# A minibinder for dimethylsulfoniopropionate lyase

The target is dimethylsulfoniopropionate lyase from Alphaproteobacteria.

Target sequence: MEMSEATGWSGARAARGFSVDAASLPLEGGVDPDFGTVRWRTLVSSDRTPSEALTLGLAEFAPRGTLLPHRHGPAEFYLGLDGAGIVTIDGVPHPIGPGIAVFIPSEAEHGVVAGAEGLRFAYGFPTARFAEVDYRFSQAG

Starting binder: SNNRKYKHTEEEKKLAKKRFLELMKYIKDVYNGYDFTESQKKTLRELAALARDDYRAFKKGKVSLKGFLEFLQLIKRKTDNLVAQQ

Predicted starting complex, target first:
């Protein structure tokens, strides 16, 4: 019984690793004003790649670009790659830039403003695909 | 070159500089005026750095005066938020 439960979540389909080059992927977003101006590339999500429990995306902000305040059930992390900006979590500012990780707890309201040089960061959820994440934006007026 | 997006008047440049210097002084006074953790001190330094970067972009004509002043107010609000949590 315990053997079948352990093997039931192990994901035999994930026996092969893979790599993804973000530069080869489509740049998405930037069309829904509820999000702000942010655009992104999807690197790992079970609707596009093998994944049992993890998502990975790359967010890209033009100078002064935005991800408007919102919340969602899954916790999230960011890892800064390039440029600089501010991640505000429940009203607390957390600057982000190369090498800076930011942890966003479940249901915490957060948003991002990029600085004058733009901003890039990786982000991820403990979910198999991004479609499982229900984004709820704060700007009801 | 003259390929800047915004060509600021001398009066606009003077106002931008005044507001920028006022914000830098405010952040410095906050930094020195409270017993912040090292993480909070780093946040204050990075908030100042973001304002300096935007001022440089303003001087290069890459951002409007209105956009620049709004960004400075954003930085001030984030600084105030940190103070409020002391």
């Amino acid at each position: 019984m315990e053997m079948s439960e352990a093997t039931g979540w192990s994901g035999a389909r994930a026996a092969r690793g893979f790599s993804v080059d973000a530069a080869s992927l489509p740049l998405e977003g930037g069309v829904d004003p509820d999000f702000g101006t942010v655009r992104w590339r999807t690197l790992v999500s079970s609707d596009r790649t093998p994944s049992e429990a993890l998502t990975l995306g790359l967010a890209e902000f033009a100078p002064r670009g935005t991800l408007l305040p919102h919340r969602h059930g899954p916790a999230e992390f960011y890892l800064g790659l390039d440029g600089a900006g501010i991640v505000t979590i429940d009203g607390v500012p957390h600057p982000i830039g190369p090498g800076i990780a930011v942890f966003i707890p479940s249901e915490a309201e957060h948003g991002v403003v990029a600085g004058a040089e733009g901003l890039r960061f990786a982000y991820g959820f403990p979910t198999a695909r991004f479609a499982e994440v229900d984004y709820r934006f704060s700007q009801a007026g | 070159s003259n390929n800047r997006k915004y060509k600021h008047t001398e009066e606009e440049k003077k106002l931008a500089k005044k507001r920028f210097l006022e914000l830098m002084k405010y952040i410095k006074d906050v930094y020195n005026g409270y017993d912040f953790t090292e993480s909070q001190k780093k946040t204050l330094r990075e908030l100042a750095a973001l304002a300096r970067d935007d001022y440089r972009a303003f001087k290069k004509g890459k951002v409007s005066l209105k956009g620049f002043l709004e960004f400075l107010q954003l930085i001030k609000r984030k600084t105030d938020n940190l103070v409020a949590q002391q």

All structures and binding outcomes here are computed predictions, and none comes from an experiment.

## The face of helix 2

The first variant puts proline in place of the binder's Leu47. The takeaway is that predicted binding deteriorates sharply against the reference, meaning the best design so far, here the starting binder. Leu47 sits in helix 2 and rests against target Ile86. Proline lacks the amide hydrogen that a helix needs, so it probably distorts the backbone as well as removing a hydrophobic contact. No reliable bound arrangement emerges.

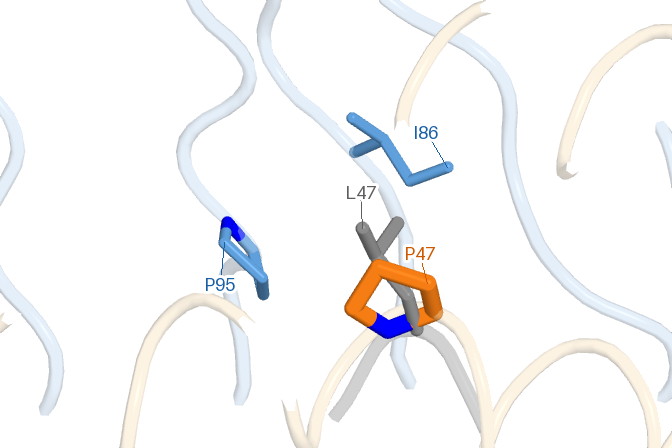
Proline (orange) in place of binder Leu47 (gray), overlaid on the reference pose, with target Ile86 and Pro95 in blue. Here and below, any dashes link polar atoms that lie close in one sampled model; the text counts only contacts that most of the models share.

The variant with glutamine in place of Thr43 is predicted to associate far less readily than the reference. Thr43, in helix 2, lies against target Pro93 and Pro95. With glutamine the binder cannot be placed with confidence, perhaps because the longer side chain fits poorly in this setting.

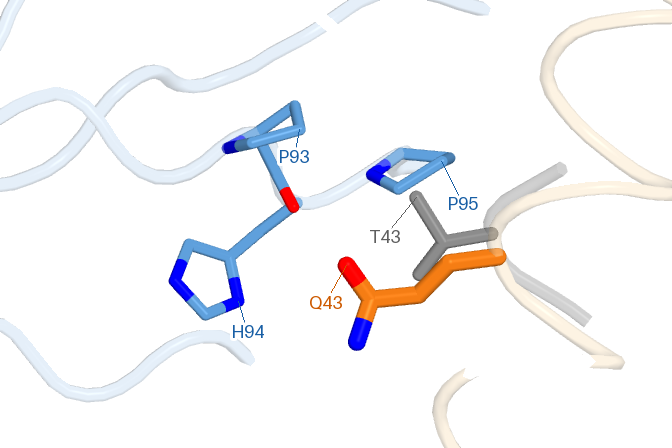
Glutamine in place of Thr43, with target Pro93, His94 and Pro95.

With valine in place of Asp54 and threonine in place of Gln85, computed affinity turns out about unchanged. The binder docks differently, however. Position 54 trades a salt bridge with target Arg64 for packing against target Ile86 and Pro93, while position 85, in helix 3, loses its hold on target Val92. The new nonpolar contacts may offset the losses. Neither edit is kept.

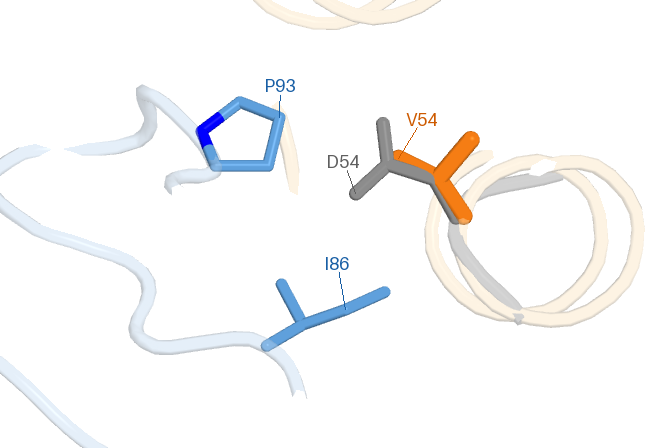
Valine in place of Asp54, with target Ile86 and Pro93 and the old binder overlaid on the new pose.

Here is the takeaway for leucine in place of Thr43 and tryptophan in place of Val63: modelled binding deteriorates greatly. The threonine meets target Pro93 and Pro95, whereas the valine, in a binder loop, only grazes target Arg64. Both replacements add bulk, and either could explain why no convincing complex results.

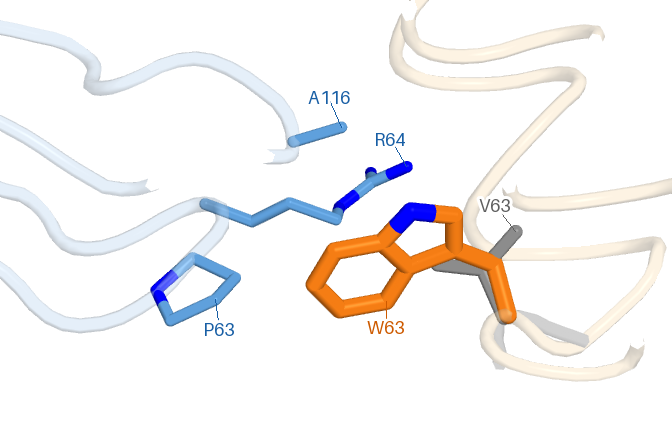
Tryptophan in place of binder Val63, overlaid on the reference pose, with target Pro63, Arg64 and Ala116.

The variant with valine in place of Glu46 is expected to associate more readily, and it becomes the reference. Both side chains reach from helix 2 to target Pro95, but a proline ring offers a carboxylate neither charge nor a hydrogen bond donor. Compact, nonpolar valine is plausibly the better match. Elsewhere, binder Val63 now settles against target Arg64.

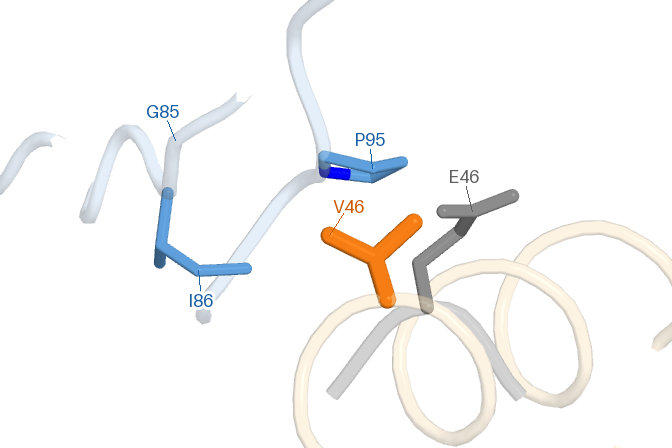
Valine in place of Glu46, with target Gly85, Ile86 and Pro95.

## Around target Arg64, Ile86 and Glu117

Predicted affinity with phenylalanine in place of Gly67 turns out lower. The glycine, in helix 3, makes a backbone hydrogen bond to target Arg64. The ring instead lies against target Arg64 and Val113, and the binder shifts. New contacts, including a backbone hydrogen bond from binder Lys62 to that arginine, apparently fail to repay losses that include the salt bridge from binder Asp54.

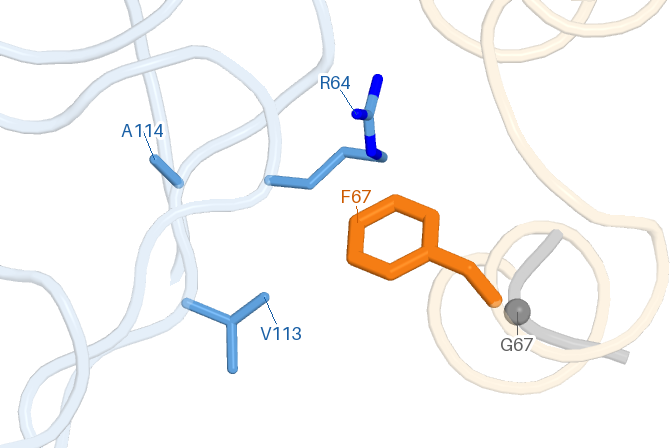
Phenylalanine in place of Gly67, with target Arg64 and Val113 and the old binder overlaid on the new pose.

For arginine in place of Phe71, the takeaway is a steep fall in predicted binding. This helix 3 residue only brushes target Arg64, Val113 and Ala114, yet the variant has no dependable docking position. Repulsion between the new arginine and the target's is a possible cause.

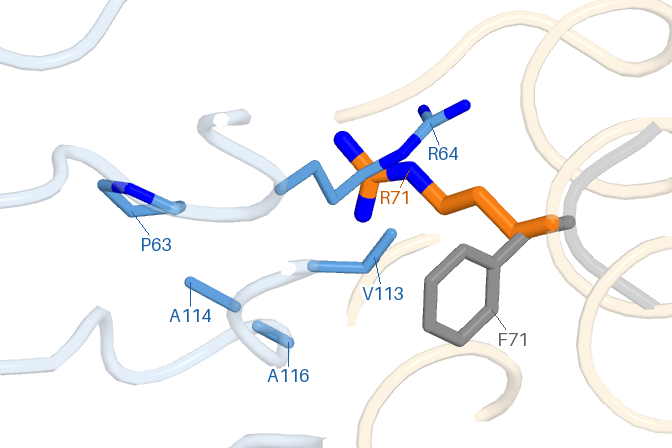
Arginine in place of Phe71, overlaid on the reference pose, with target Arg64, Val113 and Ala114.

With alanine in place of Asp53, the binder is computed to associate far less readily than the reference. Asp53, in helix 2, lies close to target Glu117, so removing its negative charge might seem helpful. Instead the binder's placement becomes uncertain, which the contacts do not explain.

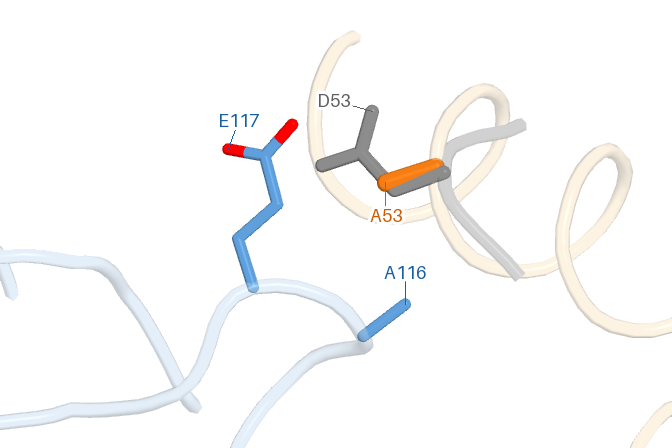
Alanine in place of Asp53, with target Ala116 and Glu117.

Modelled affinity with threonine in place of Leu50 turns out much lower. Leu50 extends from helix 2 over target Ala84, Gly85 and Ile86, where small residues presumably leave room for a large hydrophobic partner. Shorter, more polar threonine probably cannot fill that space, and no clear binding mode remains.

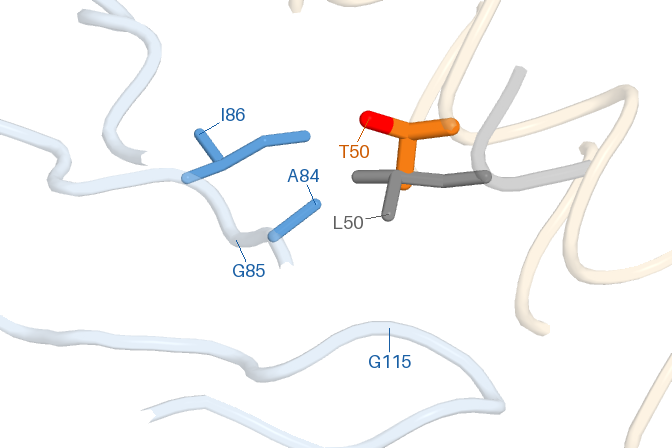
Threonine in place of Leu50, with target Ala84, Gly85 and Ile86.

Here is the takeaway for tryptophan in place of Gly67: predicted binding deteriorates. The indole leans on target Arg64, Gly115 and Ala116, and the binder shifts. The glycine's hydrogen bond disappears, and binder Asp54 exchanges its salt bridge for a hydrogen bond to the backbone of target Ala116. As with phenylalanine, a large ring seems to displace useful polar contacts.

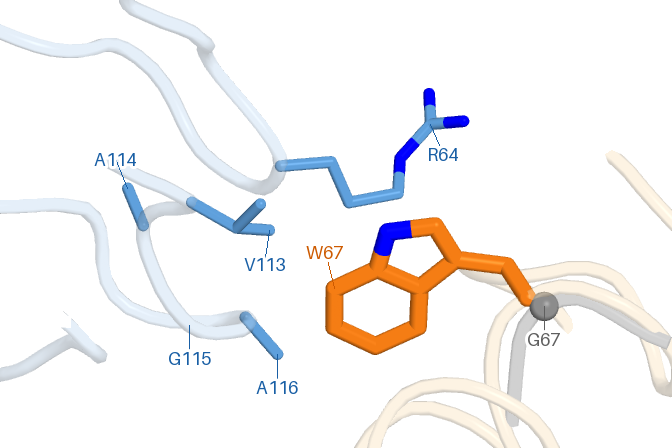
Tryptophan in place of Gly67, with target Arg64, Gly115 and Ala116 and the old binder overlaid on the new pose.

## Packing and charge along both helices

The variant with leucine in place of Lys42 and aspartate in place of Leu82 is predicted to associate far less readily. In the reference, Lys42 of helix 2 touches target Pro95, and Leu82 of helix 3 touches target Pro93. The variant finds no well-defined site. A carboxylate beside a proline ring may be costly, but the effects of the two edits cannot be separated.

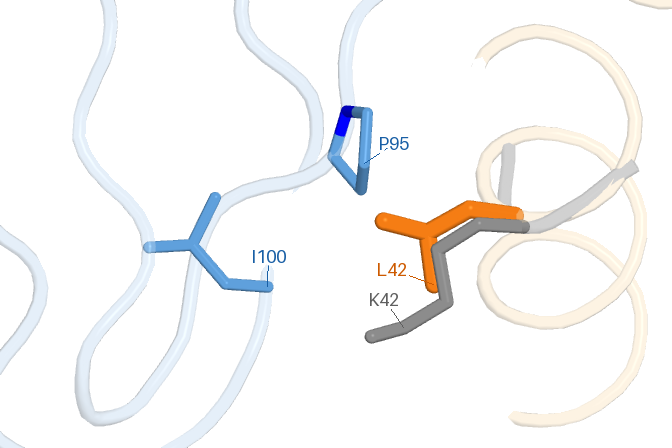
Leucine in place of Lys42, overlaid on the reference pose, with target Pro95 and Ile100.

With serine in place of Leu50 and tryptophan in place of Gly67, computed affinity turns out far lower, and the docking is unresolved. Tryptophan alone does less harm, which suggests that serine adds to the damage by leaving target Ala84, Gly85 and Ile86 uncovered.

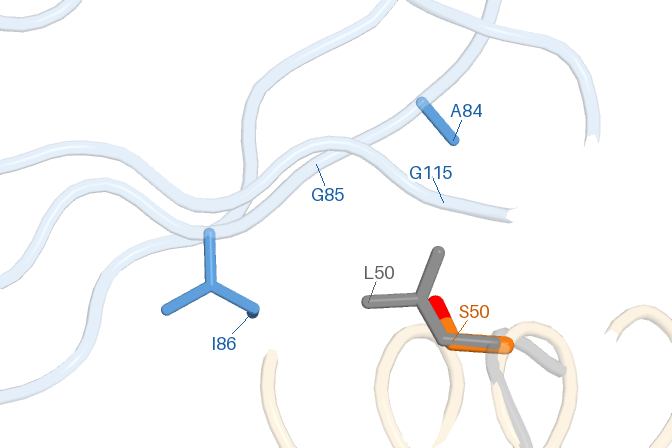
Serine in place of Leu50, overlaid on the reference pose, with target Ala84, Gly85 and Ile86.

The takeaway for leucine in place of Asp53 is that expected binding deteriorates severely. Like alanine, leucine removes the negative charge near target Glu117 and yields no trustworthy complex. A larger nonpolar side chain is evidently no remedy.

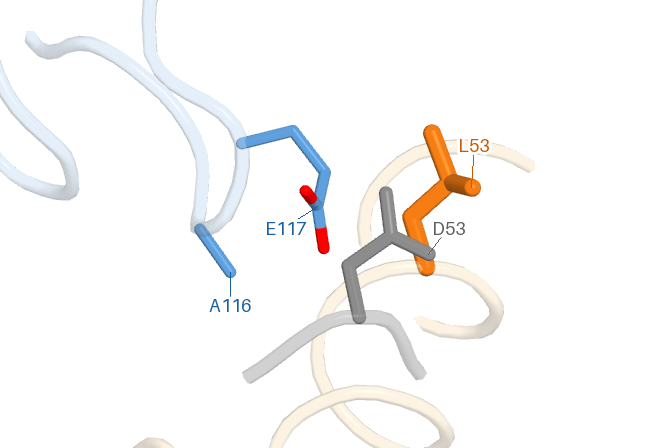
Leucine in place of Asp53, with target Ala116 and Glu117.

A binder with isoleucine in place of Leu74 is modelled as associating much less readily than the reference. Leu74, in helix 3, presses against target Val113. Isoleucine is similarly hydrophobic but branches nearer the backbone, so the loss of a settled arrangement may reflect its shape or its weaker preference for helices.

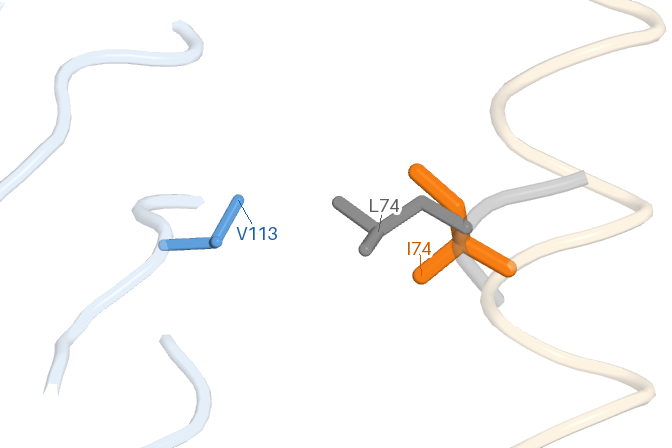
Isoleucine in place of Leu74, with target Val113.

Predicted affinity with lysine in place of Asp53 turns out far lower. Lysine could in principle pair with target Glu117, yet no reliable complex appears. Small, hydrophobic and positive replacements all fail, suggesting a role for aspartate that its target contacts do not reveal.

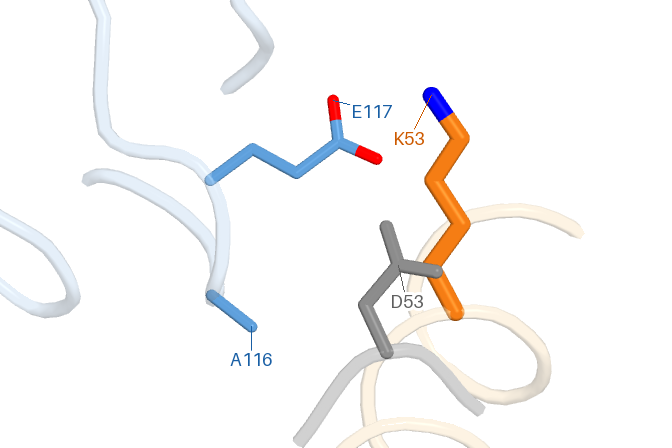
Lysine in place of Asp53, with target Ala116 and Glu117.

Here is the takeaway for tryptophan in place of Asp54: computed binding deteriorates sharply. The edit removes the salt bridge to target Arg64 and leaves the binder's position in doubt. Since valine is tolerated here in an earlier, differently docked double variant, the indole's bulk may matter alongside the lost charge.

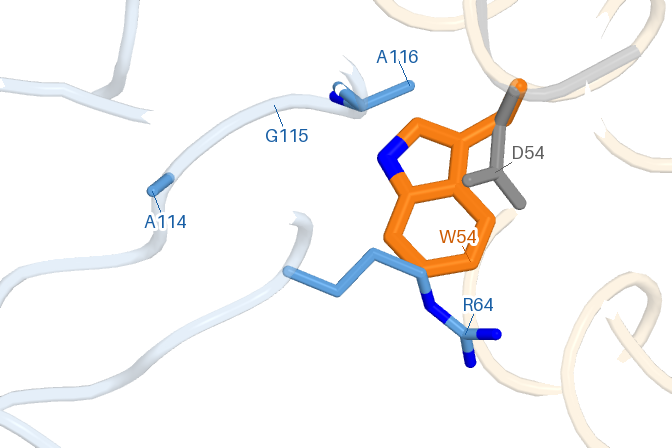
Tryptophan in place of Asp54, overlaid on the reference pose, with target Arg64, Gly115 and Ala116.

## The target strand bearing Pro93 and Pro95

The variant with glutamine in place of Gly67 and glycine in place of Lys78 is predicted to associate far more readily, and both helix 3 edits join Val46 in the reference. Unlike the aromatic residues, Gln67 preserves the backbone hydrogen bond to target Arg64. Lys78 hydrogen-bonds to target Thr88 and rests on target Pro93, whereas glycine merely skims that proline.

The binder also shifts. Its Lys42 gains a hydrogen bond to the backbone of target Pro98 and contact with target Ile100, and its Leu47 moves from target Ile86 to Pro95. Binder Thr43 and Gln85 release target Pro93 and Val92, respectively. Removing the long lysine may let the helices seat better, but neither edit can be credited alone.

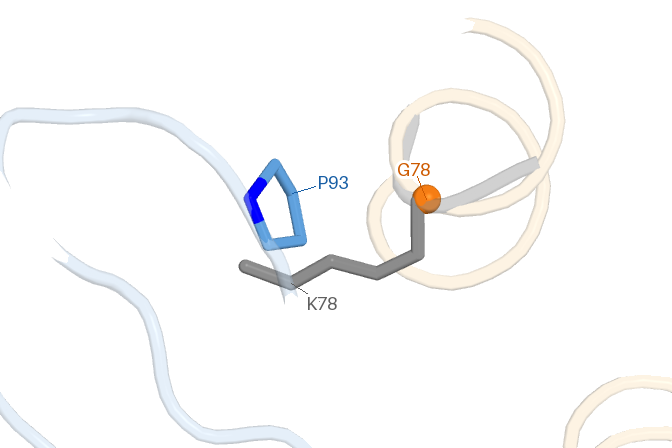
Glycine in place of Lys78, with target Pro93 and the old binder overlaid on the new pose.

With glutamine in place of Thr43 in this reference, modelled affinity turns out higher, and the edit is kept. Both residues lie against target Pro95, so the contacts alone do not explain the gain. The same edit is strongly disfavored in the starting binder; the intervening edits and the shift may have made room for it.

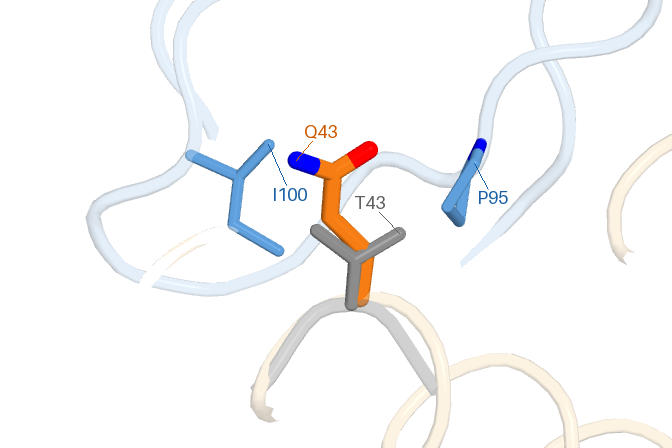
Glutamine in place of Thr43, with target Pro95 and Ile100.

For aspartate in place of Arg77, the takeaway is that predicted binding holds roughly steady. This helix 3 position loses its hydrogen bond to the backbone of target Gly91 but still touches target Pro93, suggesting that the bond contributes little. The reference retains arginine.

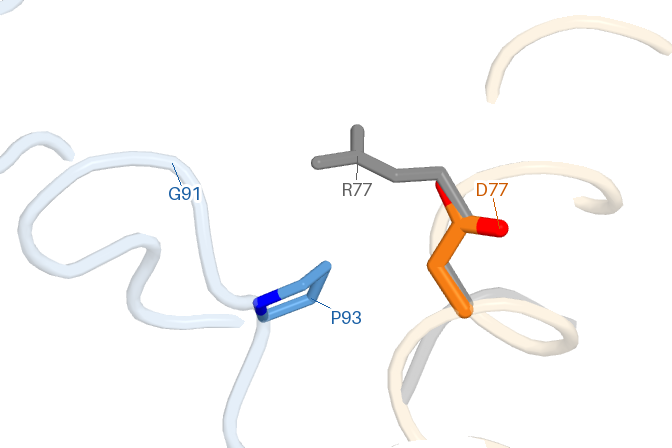
Aspartate in place of Arg77, with target Gly91 and Pro93.

## The whole interface

The best design carries Gln43, Val46, Gln67 and Gly78. It is predicted to bind far better than the starting binder, with a confidently modelled interface.

Final binder: SNNRKYKHTEEEKKLAKKRFLELMKYIKDVYNGYDFTESQKKQLRVLAALARDDYRAFKKGKVSLKQFLEFLQLIKRGTDNLVAQQ

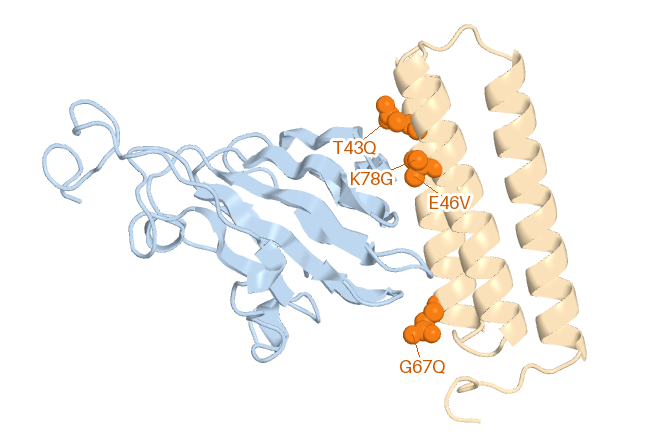
The final complex, with the target pale blue, the binder pale orange and the side chains that differ from the start as orange spheres.

The predictions favor a largely nonpolar face on binder helix 2: Val46 and Leu47 against target Pro95, and a full-sized leucine at position 50 over target Ala84, Gly85 and Ile86. On helix 3, Phe71 covers target Arg64, Ile86, Val113 and Gly115, while Leu74 meets target Pro93. Among the binder's polar residues, they favor Asp54 and Gln67 engaging target Arg64, Lys42 reaching the backbone of target Pro98, and Asp53 despite the like charge nearby. Gln67 and Gly78 are supported as a pair, and Gln43 only with the other retained edits present.

The same predictions argue against proline at binder position 47, small polar residues at 50, replacement of Asp53, tryptophan at 54, aromatic rings at 67, arginine at 71 and isoleucine at 74.